Interviewer: How does a small helical binder hold a surface that mixes greasy side chains, charged groups and exposed backbone? That is the problem at this site on dTTP/UTP pyrophosphatase from Gammaproteobacteria.

The target sequence is MDFILASASPRRAELLCQLGLSFKIHAADIDETLNTHEKALDYVLRMARTKGQVVSEHYPPEAVVIAADTVVCLEQTIMGKPKNQSDSESMLTQLSSQTHNVHTALVVIYQNDLRHCICSSEVTFRALTPLEIERYWQTGEPIDKAGSYAIQGQAARFIQHLTGSYSGVMGLPLYELDQLLKPVLMAAENK

The starting binder, with 65 residues, is SFDENLDDFFKAFSSRSPAMIEIKRLVREEDFDGLKKFLRENKDDEEAAMIIRILKGVGIDVENQ

A model of the two together, with the target as the first chain:
């Protein structure tokens, strides 16, 4: 079976390696604009579905396309990737001493059948000082990360508590992916 | 294709470590033999080790010339 990871994210690629699968990387550029009044869960699922569908058009139906998207939410505010240092520091200041949600939508496409789930976690930050927020930007880690942080990296010291999926917060929930892949693998074996 | 999709993948790294700067330079210059050699010589670097694992996952073994 040919597995296609529809993401350029290094974290998602590393997580997929942990399942012991061989795969191809094929990311597509899509319009990631939030629609007016779109809720975070609808947005994250639409992004994952769109990434998977666009990539699946380049492969035969027998290929298994895996796509994901991750959002960080504080209350009703979606925190995307920081545009610059000021944006990153604003996000981390808002997340300081708060519990926020991380939602990762996961999509698996096989034989033109799309299966999906959303993995939701809660992450609690301790109080952060302006100095440590500034130093964290200087590491480069916040660049290209939803909410301006990576749970597996240097920001691990900010995290007081996690309820949910560690791999889900990293961007590819491995338990849920294994569950979605089971019927795909069983269908291939019963041919 | 291999080159187009992996080029986008390497562009996604935001790290500015000396190792990542060199890796990105070698990819940008399409010096893939040089990339494999650099990775083999820097296995103790955490980012290089991650890239070696990911390349193996996509069927590229840096130990092979």
């Amino acid at each position: 079976m040919d597995f296609i990871l529809a993401s350029a994210s290094p974290r998602r690629a590393e997580l997929l390696c942990q399942l012991g699968l061989s795969f191809k990387i094929h990311a597509a550029d899509i319009d990631e604009t939030l629609n007016t009044h779109e809720k975070a869960l609808d947005y994250v699922l639409r992004m994952a579905r769109t990434k998977g569908q666009v990539v699946s058009e380049h492969y035969p139906p027998e290929a298994v396309v895996i796509a994901a998207d991750t959002v960080v939410c504080l209350e009703q505010t979606i925190m995307g990737k920081p545009k610059n240092q000021s944006d990153s520091e604003s996000m981390l200041t808002q997340l300081s001493s708060q519990t926020h949600n991380v939602h990762t939508a996961l999509v698996v496409i096989y034989q033109n059948d799309l299966r999906h789930c959303i993995c939701s976690s809660e992450v609690t930050f301790r109080a952060l000082t302006p100095l440590e927020i500034e130093r964290y930007w200087q590491t480069g880690e916040p660049i290209d990360k939803a909410g301006s942080y990576a749970i597996q990296g240097q920001a691990a010291r900010f995290i007081q508590h996690l309820t949910g999926s560690y791999s889900g917060v990293m961007g590819l929930p491995l338990y849920e992916l294994d569950q979605l892949l089971k019927p795909v693998l069983m269908a291939a074996e019963n041919k | 294709s291999f080159d187009e999709n992996l080029d986008d993948f390497f562009k996604a790294f935001s790290s500015r470590s000396p190792a990542m700067i060199e890796i990105k330079r070698l990819v940008r210059e399409e010096d893939f033999d040089g990339l494999k050699k650099f990775l083999r010589e820097n296995k103790d670097d955490e980012e290089a080790a991650m890239i070696i694992r990911i390349l193996k996952g996509v069927g590229i073994d840096v130990e092979n010339q």

Designer: Nonpolar groups need a close fit, and polar groups need partners to replace the water they give up. Every structure and binding effect here comes from a prediction model, not a laboratory test. Each mutant is compared with the template, meaning the best design so far.

Interviewer: Take M50Y. The binder's M50, in its fourth helix, lies against the target's E14. What does tyrosine do there?

Designer: The mutant is a far poorer predicted binder. The model cannot place it on the target with confidence, so there are no new contacts to interpret. A rigid ring probably struggles to fit where a slim, flexible methionine can bend. M50 stays.

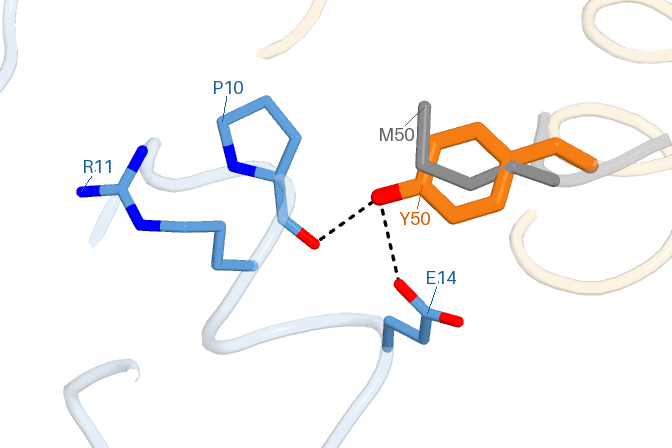
M50Y is shown beside target P10, R11 and E14, with the old side chain gray, the new one orange and the target's residues blue. In every panel, a dashed line is a polar contact in that particular model; some don't hold up in repeat predictions, and the text doesn't count them.

Interviewer: What about N5Q? In the binder's first helix, N5 hydrogen bonds to the backbone of target I25 and rests against I25 and H26.

Designer: That is expected to hurt. Glutamine still touches I25, but the hydrogen bond and the H26 contact disappear. Both residues end in an amide, so the extra methylene likely carries that group out of position. The template keeps asparagine.

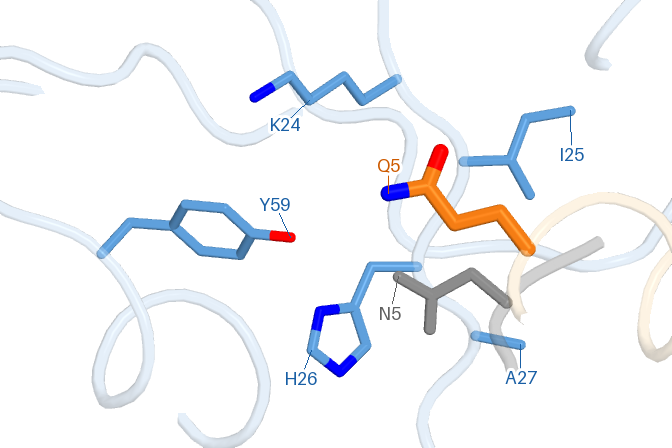
N5Q is shown with target K24, I25, H26, A27 and Y59.

Interviewer: The binder's R53, in the fourth helix, forms a salt bridge with target E14. How does R53S fare?

Designer: It is less likely to bind, by the model, and no reliable arrangement of the complex emerges. Serine has neither the reach nor the positive charge to pair with that glutamate, which plausibly explains the loss. R53 remains.

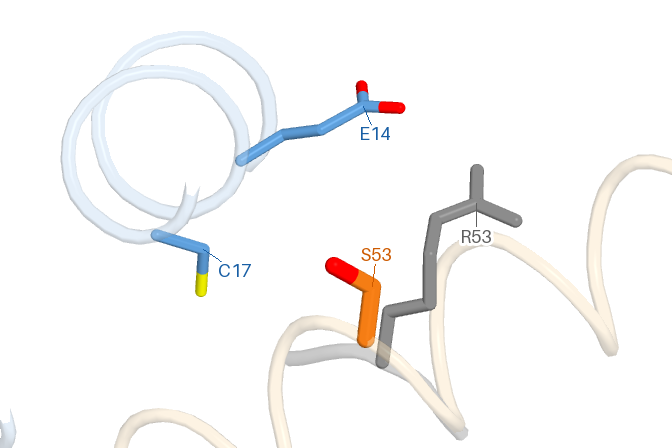
R53S is shown with target E14 and C17.

Interviewer: And F9N? The binder's F9 extends from the first helix onto target P10 and I25.

Designer: This is a poorer predicted binder, and it sits differently on the target. The asparagine touches I25 and hydrogen bonds to its backbone, but leaves P10. A new hydrogen bond apparently cannot make up for a broad ring covering nonpolar surface, so F9 is retained.

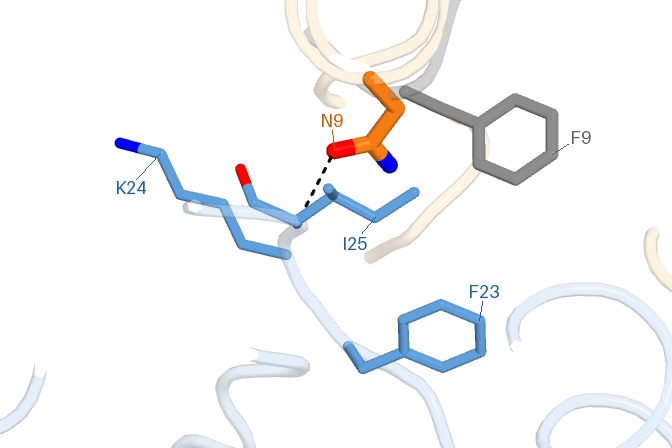
F9N is shown with target F23, K24 and I25, with the old binder laid onto the new pose.

Interviewer: S14 sits in a binder loop, touching target I143 and hydrogen bonding to its backbone. What happens with S14E?

Designer: Predicted binding is about the same. Glutamate gives up the hydrogen bond and lies against target I143 and D144. Elsewhere, binder F9 gains target A8 and binder M50 gains target P10, while binder N5 and A12 lose their packing on target I25 and A8, respectively. The gains and losses may cancel. The template keeps serine.

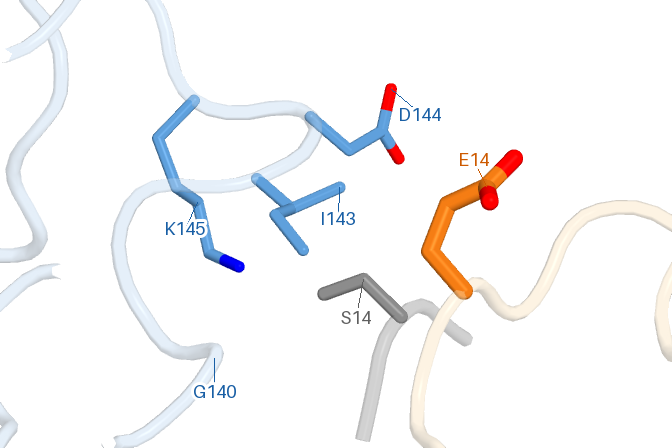
S14E is shown with target G140, I143, D144 and K145.

Interviewer: In the binder's fourth helix, G57 makes a backbone-to-backbone hydrogen bond with target F23. What does G57V do?

Designer: The model makes it less likely to bind. The binder shifts position, the hydrogen bond is lost, and valine meets target C17. Glycine has no side chain, so I infer that it permits a close approach that added bulk disturbs. G57 stays.

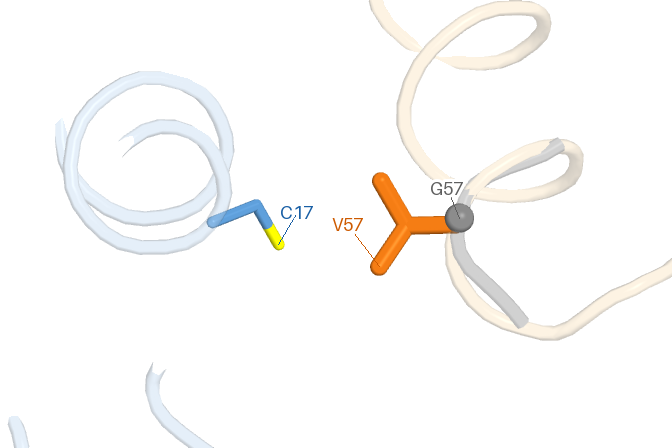
G57V is shown with target C17, with the old binder laid onto the new pose.

Interviewer: Consider A12S. The binder's A12, in the first helix, rests on target A8.

Designer: This is a better predicted binder, and it becomes the template. The serine itself only grazes A8. However, binder N5 gains a hydrogen bond to target H26 while losing its packing on I25, binder F9 reaches target A8, and binder M50 reaches target P10. The benefit may come from a subtle resettling of the interface, though the last two contacts also appear with S14E, which brings no predicted gain.

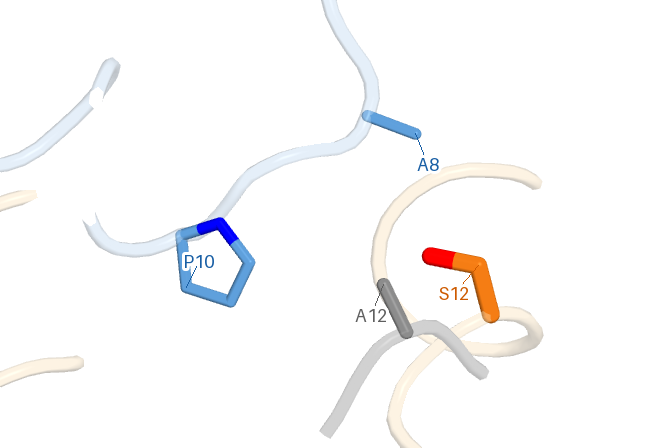
A12S is shown with target A8 and P10.

Interviewer: What of F32E+I51V? F32 is in the binder's third helix and I51 in its fourth, and neither has a lasting contact with the target.

Designer: The pair is expected to help, so both join A12S in the template. Neither new residue engages the target, so contacts do not explain the gain. The binder's own packing or charge could be involved, but neither substitution can be credited alone.

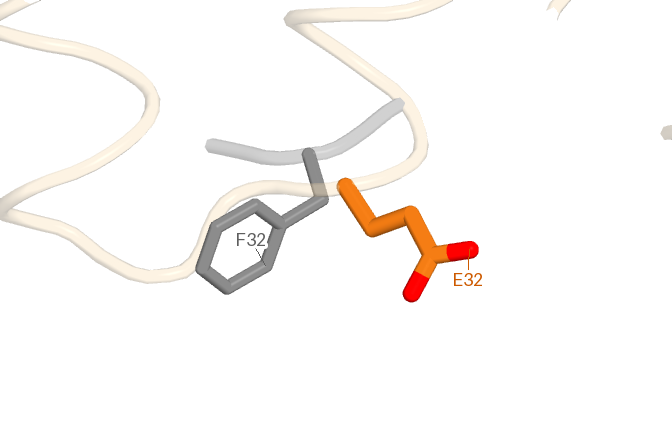
F32E is shown, with no target residue near enough to draw.

Interviewer: E47, in the binder's fourth helix, also makes no consistent target contact. Does E47D matter?

Designer: It leaves predicted binding essentially unchanged. Aspartate keeps the negative charge on a shorter side chain and likewise stays clear of the target. The template retains E47.

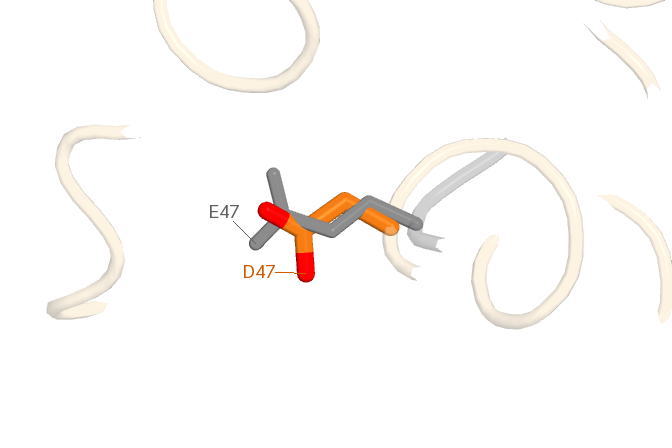
E47D is shown, with no target residue near enough to draw.

Interviewer: How about F13L+G57F? The binder's loop residue F13 lies on target P10, and G57 has its backbone hydrogen bond to target F23.

Designer: Together they give a poorer predicted binder, and neither is kept. Leucine still touches P10. The new F57 preserves the backbone bond and spreads over target C17, G20, L21 and F23. Binder N5 and S12 gain target I25 and P10, respectively, and binder R16 hydrogen bonds to the backbone of target Q138. But binder F9 loses target A8 and S9, and binder M50 loses target P10.

Interviewer: So the added contacts do not pay?

Designer: Not in this prediction. As with valine, bulk at binder position 57 may disturb the fit, here even with the backbone bond intact. F13L could share the blame, though.

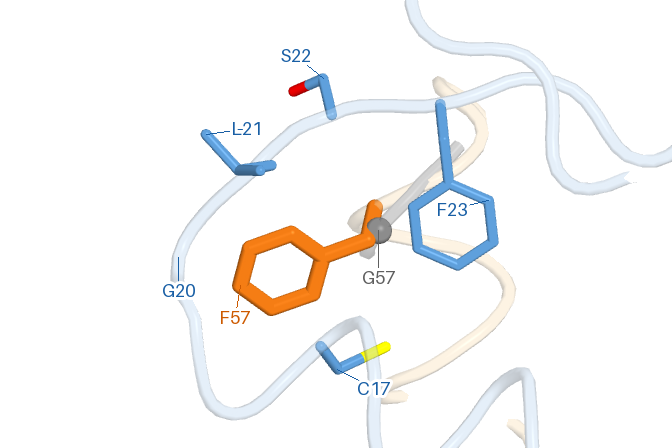
G57F is shown with target C17, G20, L21, S22 and F23.

Interviewer: In the current template, binder F9 covers target A8, S9, P10, A13 and I25. What does F9L do?

Designer: It is far less likely to bind, by the model. Leucine holds on to target A8, P10 and I25 but misses S9 and A13. Binder M50 and I54 both lose target P10, although binder N5 regains its packing and backbone hydrogen bond with target I25. Since asparagine also falls short here, the ring's size and flat shape seem to matter, beyond simply being nonpolar. F9 stays.

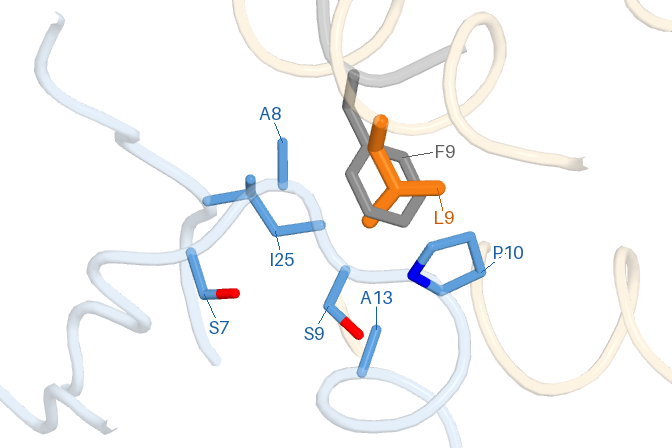
F9L is shown with target S7, A8, S9, P10, A13 and I25.

Interviewer: The binder's V58, in the fourth helix, sits against target F23 and I25. What about V58A?

Designer: That is expected to hurt a great deal. Alanine hardly reaches F23 and loses I25, and binder M50 slips off target P10. Removing valine's methyl groups probably leaves this hydrophobic patch underfilled, so the template keeps V58.

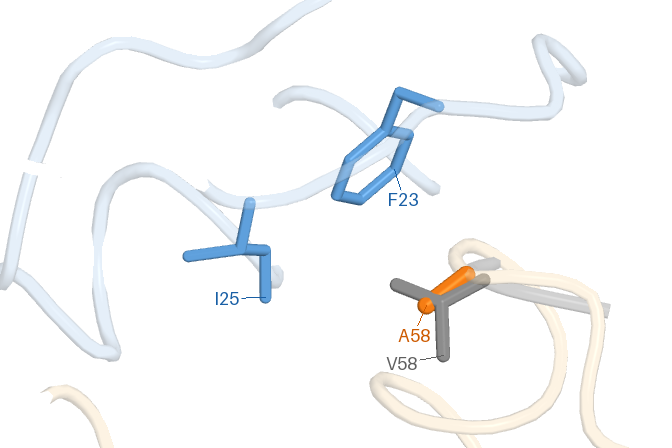
V58A is shown with target F23 and I25.

Interviewer: And M50R+V58L? Binder M50 now lies on target P10 and E14, with binder V58 on target F23 and I25.

Designer: The result is a much poorer predicted binder, and both are dropped. Arginine forms a salt bridge with target E14 but loses P10, as does binder I54. Leucine touches target F23, K24 and I25, and binder S12 settles onto target A8. Weaker coverage of the proline may outweigh the new charge pair, or leucine may fit less well than valine. This mutant cannot separate the two.

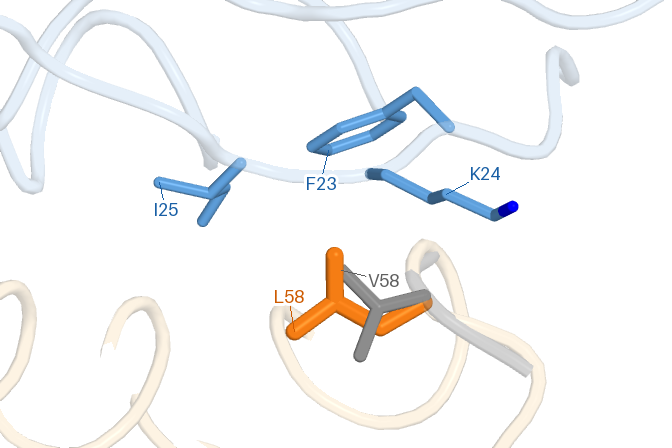
V58L is shown with target F23, K24 and I25.

Interviewer: D7, in the binder's first helix, has no persistent contact with the target. What does D7V bring?

Designer: By the model, this mutant is more likely to bind, and it becomes the template. Valine does not engage the target either, so the contacts offer no explanation. Removing a negative charge might affect the binder's own helix, but that is conjecture.

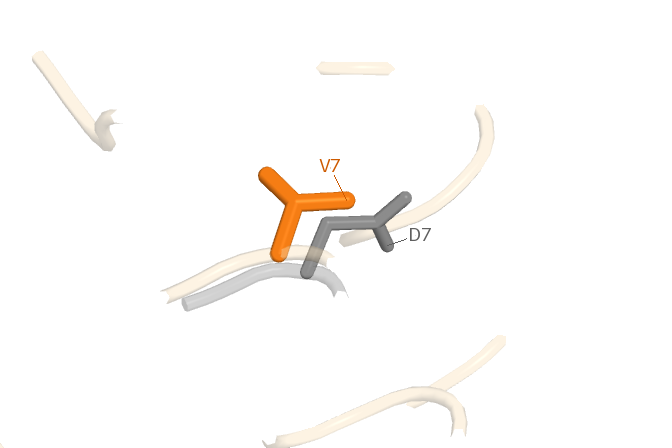
D7V is shown, with no target residue near enough to draw.

Interviewer: Take L6Q+I54F. In the binder's first helix, L6 just brushes target I25, while I54 in the fourth rests on target P10, A13 and E14.

Designer: This pair is expected to hurt badly, and the model finds no dependable placement for the binder. Phenylalanine may crowd a space that suits isoleucine, or glutamine may unsettle nonpolar packing around the first helix. Either could be responsible, and neither is kept.

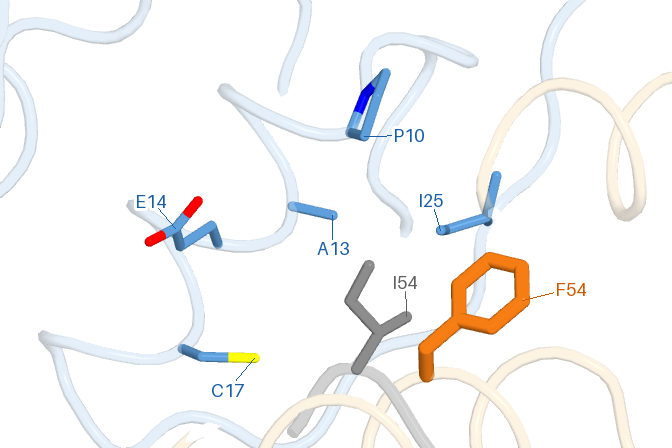
I54F is shown with target P10, A13, E14, C17 and I25.

Interviewer: Which design comes out best overall?

Designer: The one carrying D7V+A12S+F32E+I51V. It is a far better predicted binder than the starting design, with a confidently modelled interface.

Its sequence is SFDENLVDFFKSFSSRSPAMIEIKRLVREEDEDGLKKFLRENKDDEEAAMVIRILKGVGIDVENQ

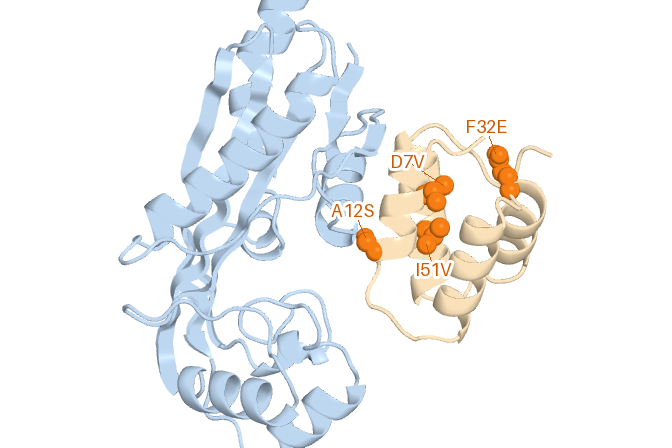
The whole final complex is shown with the target pale blue, the binder pale orange and the side chains that differ from the start as orange spheres.

Interviewer: What does this target want from a binder?

Designer: The predictions favor closely fitted nonpolar packing around target P10, A13, F23 and I25. On the binder, that means an aromatic ring at F9, a flexible chain at M50 and a compact branched one at V58. Binder I54 and F13 also cover P10, though neither is changed on its own. Around this core, the model favors the short amide of binder N5 for target H26, the long positive R53 for target E14, and glycine at 57 beside the backbone of target F23. Binder position 14 tolerates serine or glutamate.

The predictions argue against shrinking binder residues 9 or 58, adding bulk at 50 or 57, lengthening 5, or removing the charge at 53. They also warn against judging a mutant by its new contacts alone, since the favored substitutions lie at the edge of the interface or away from it and leave the central side chains in place.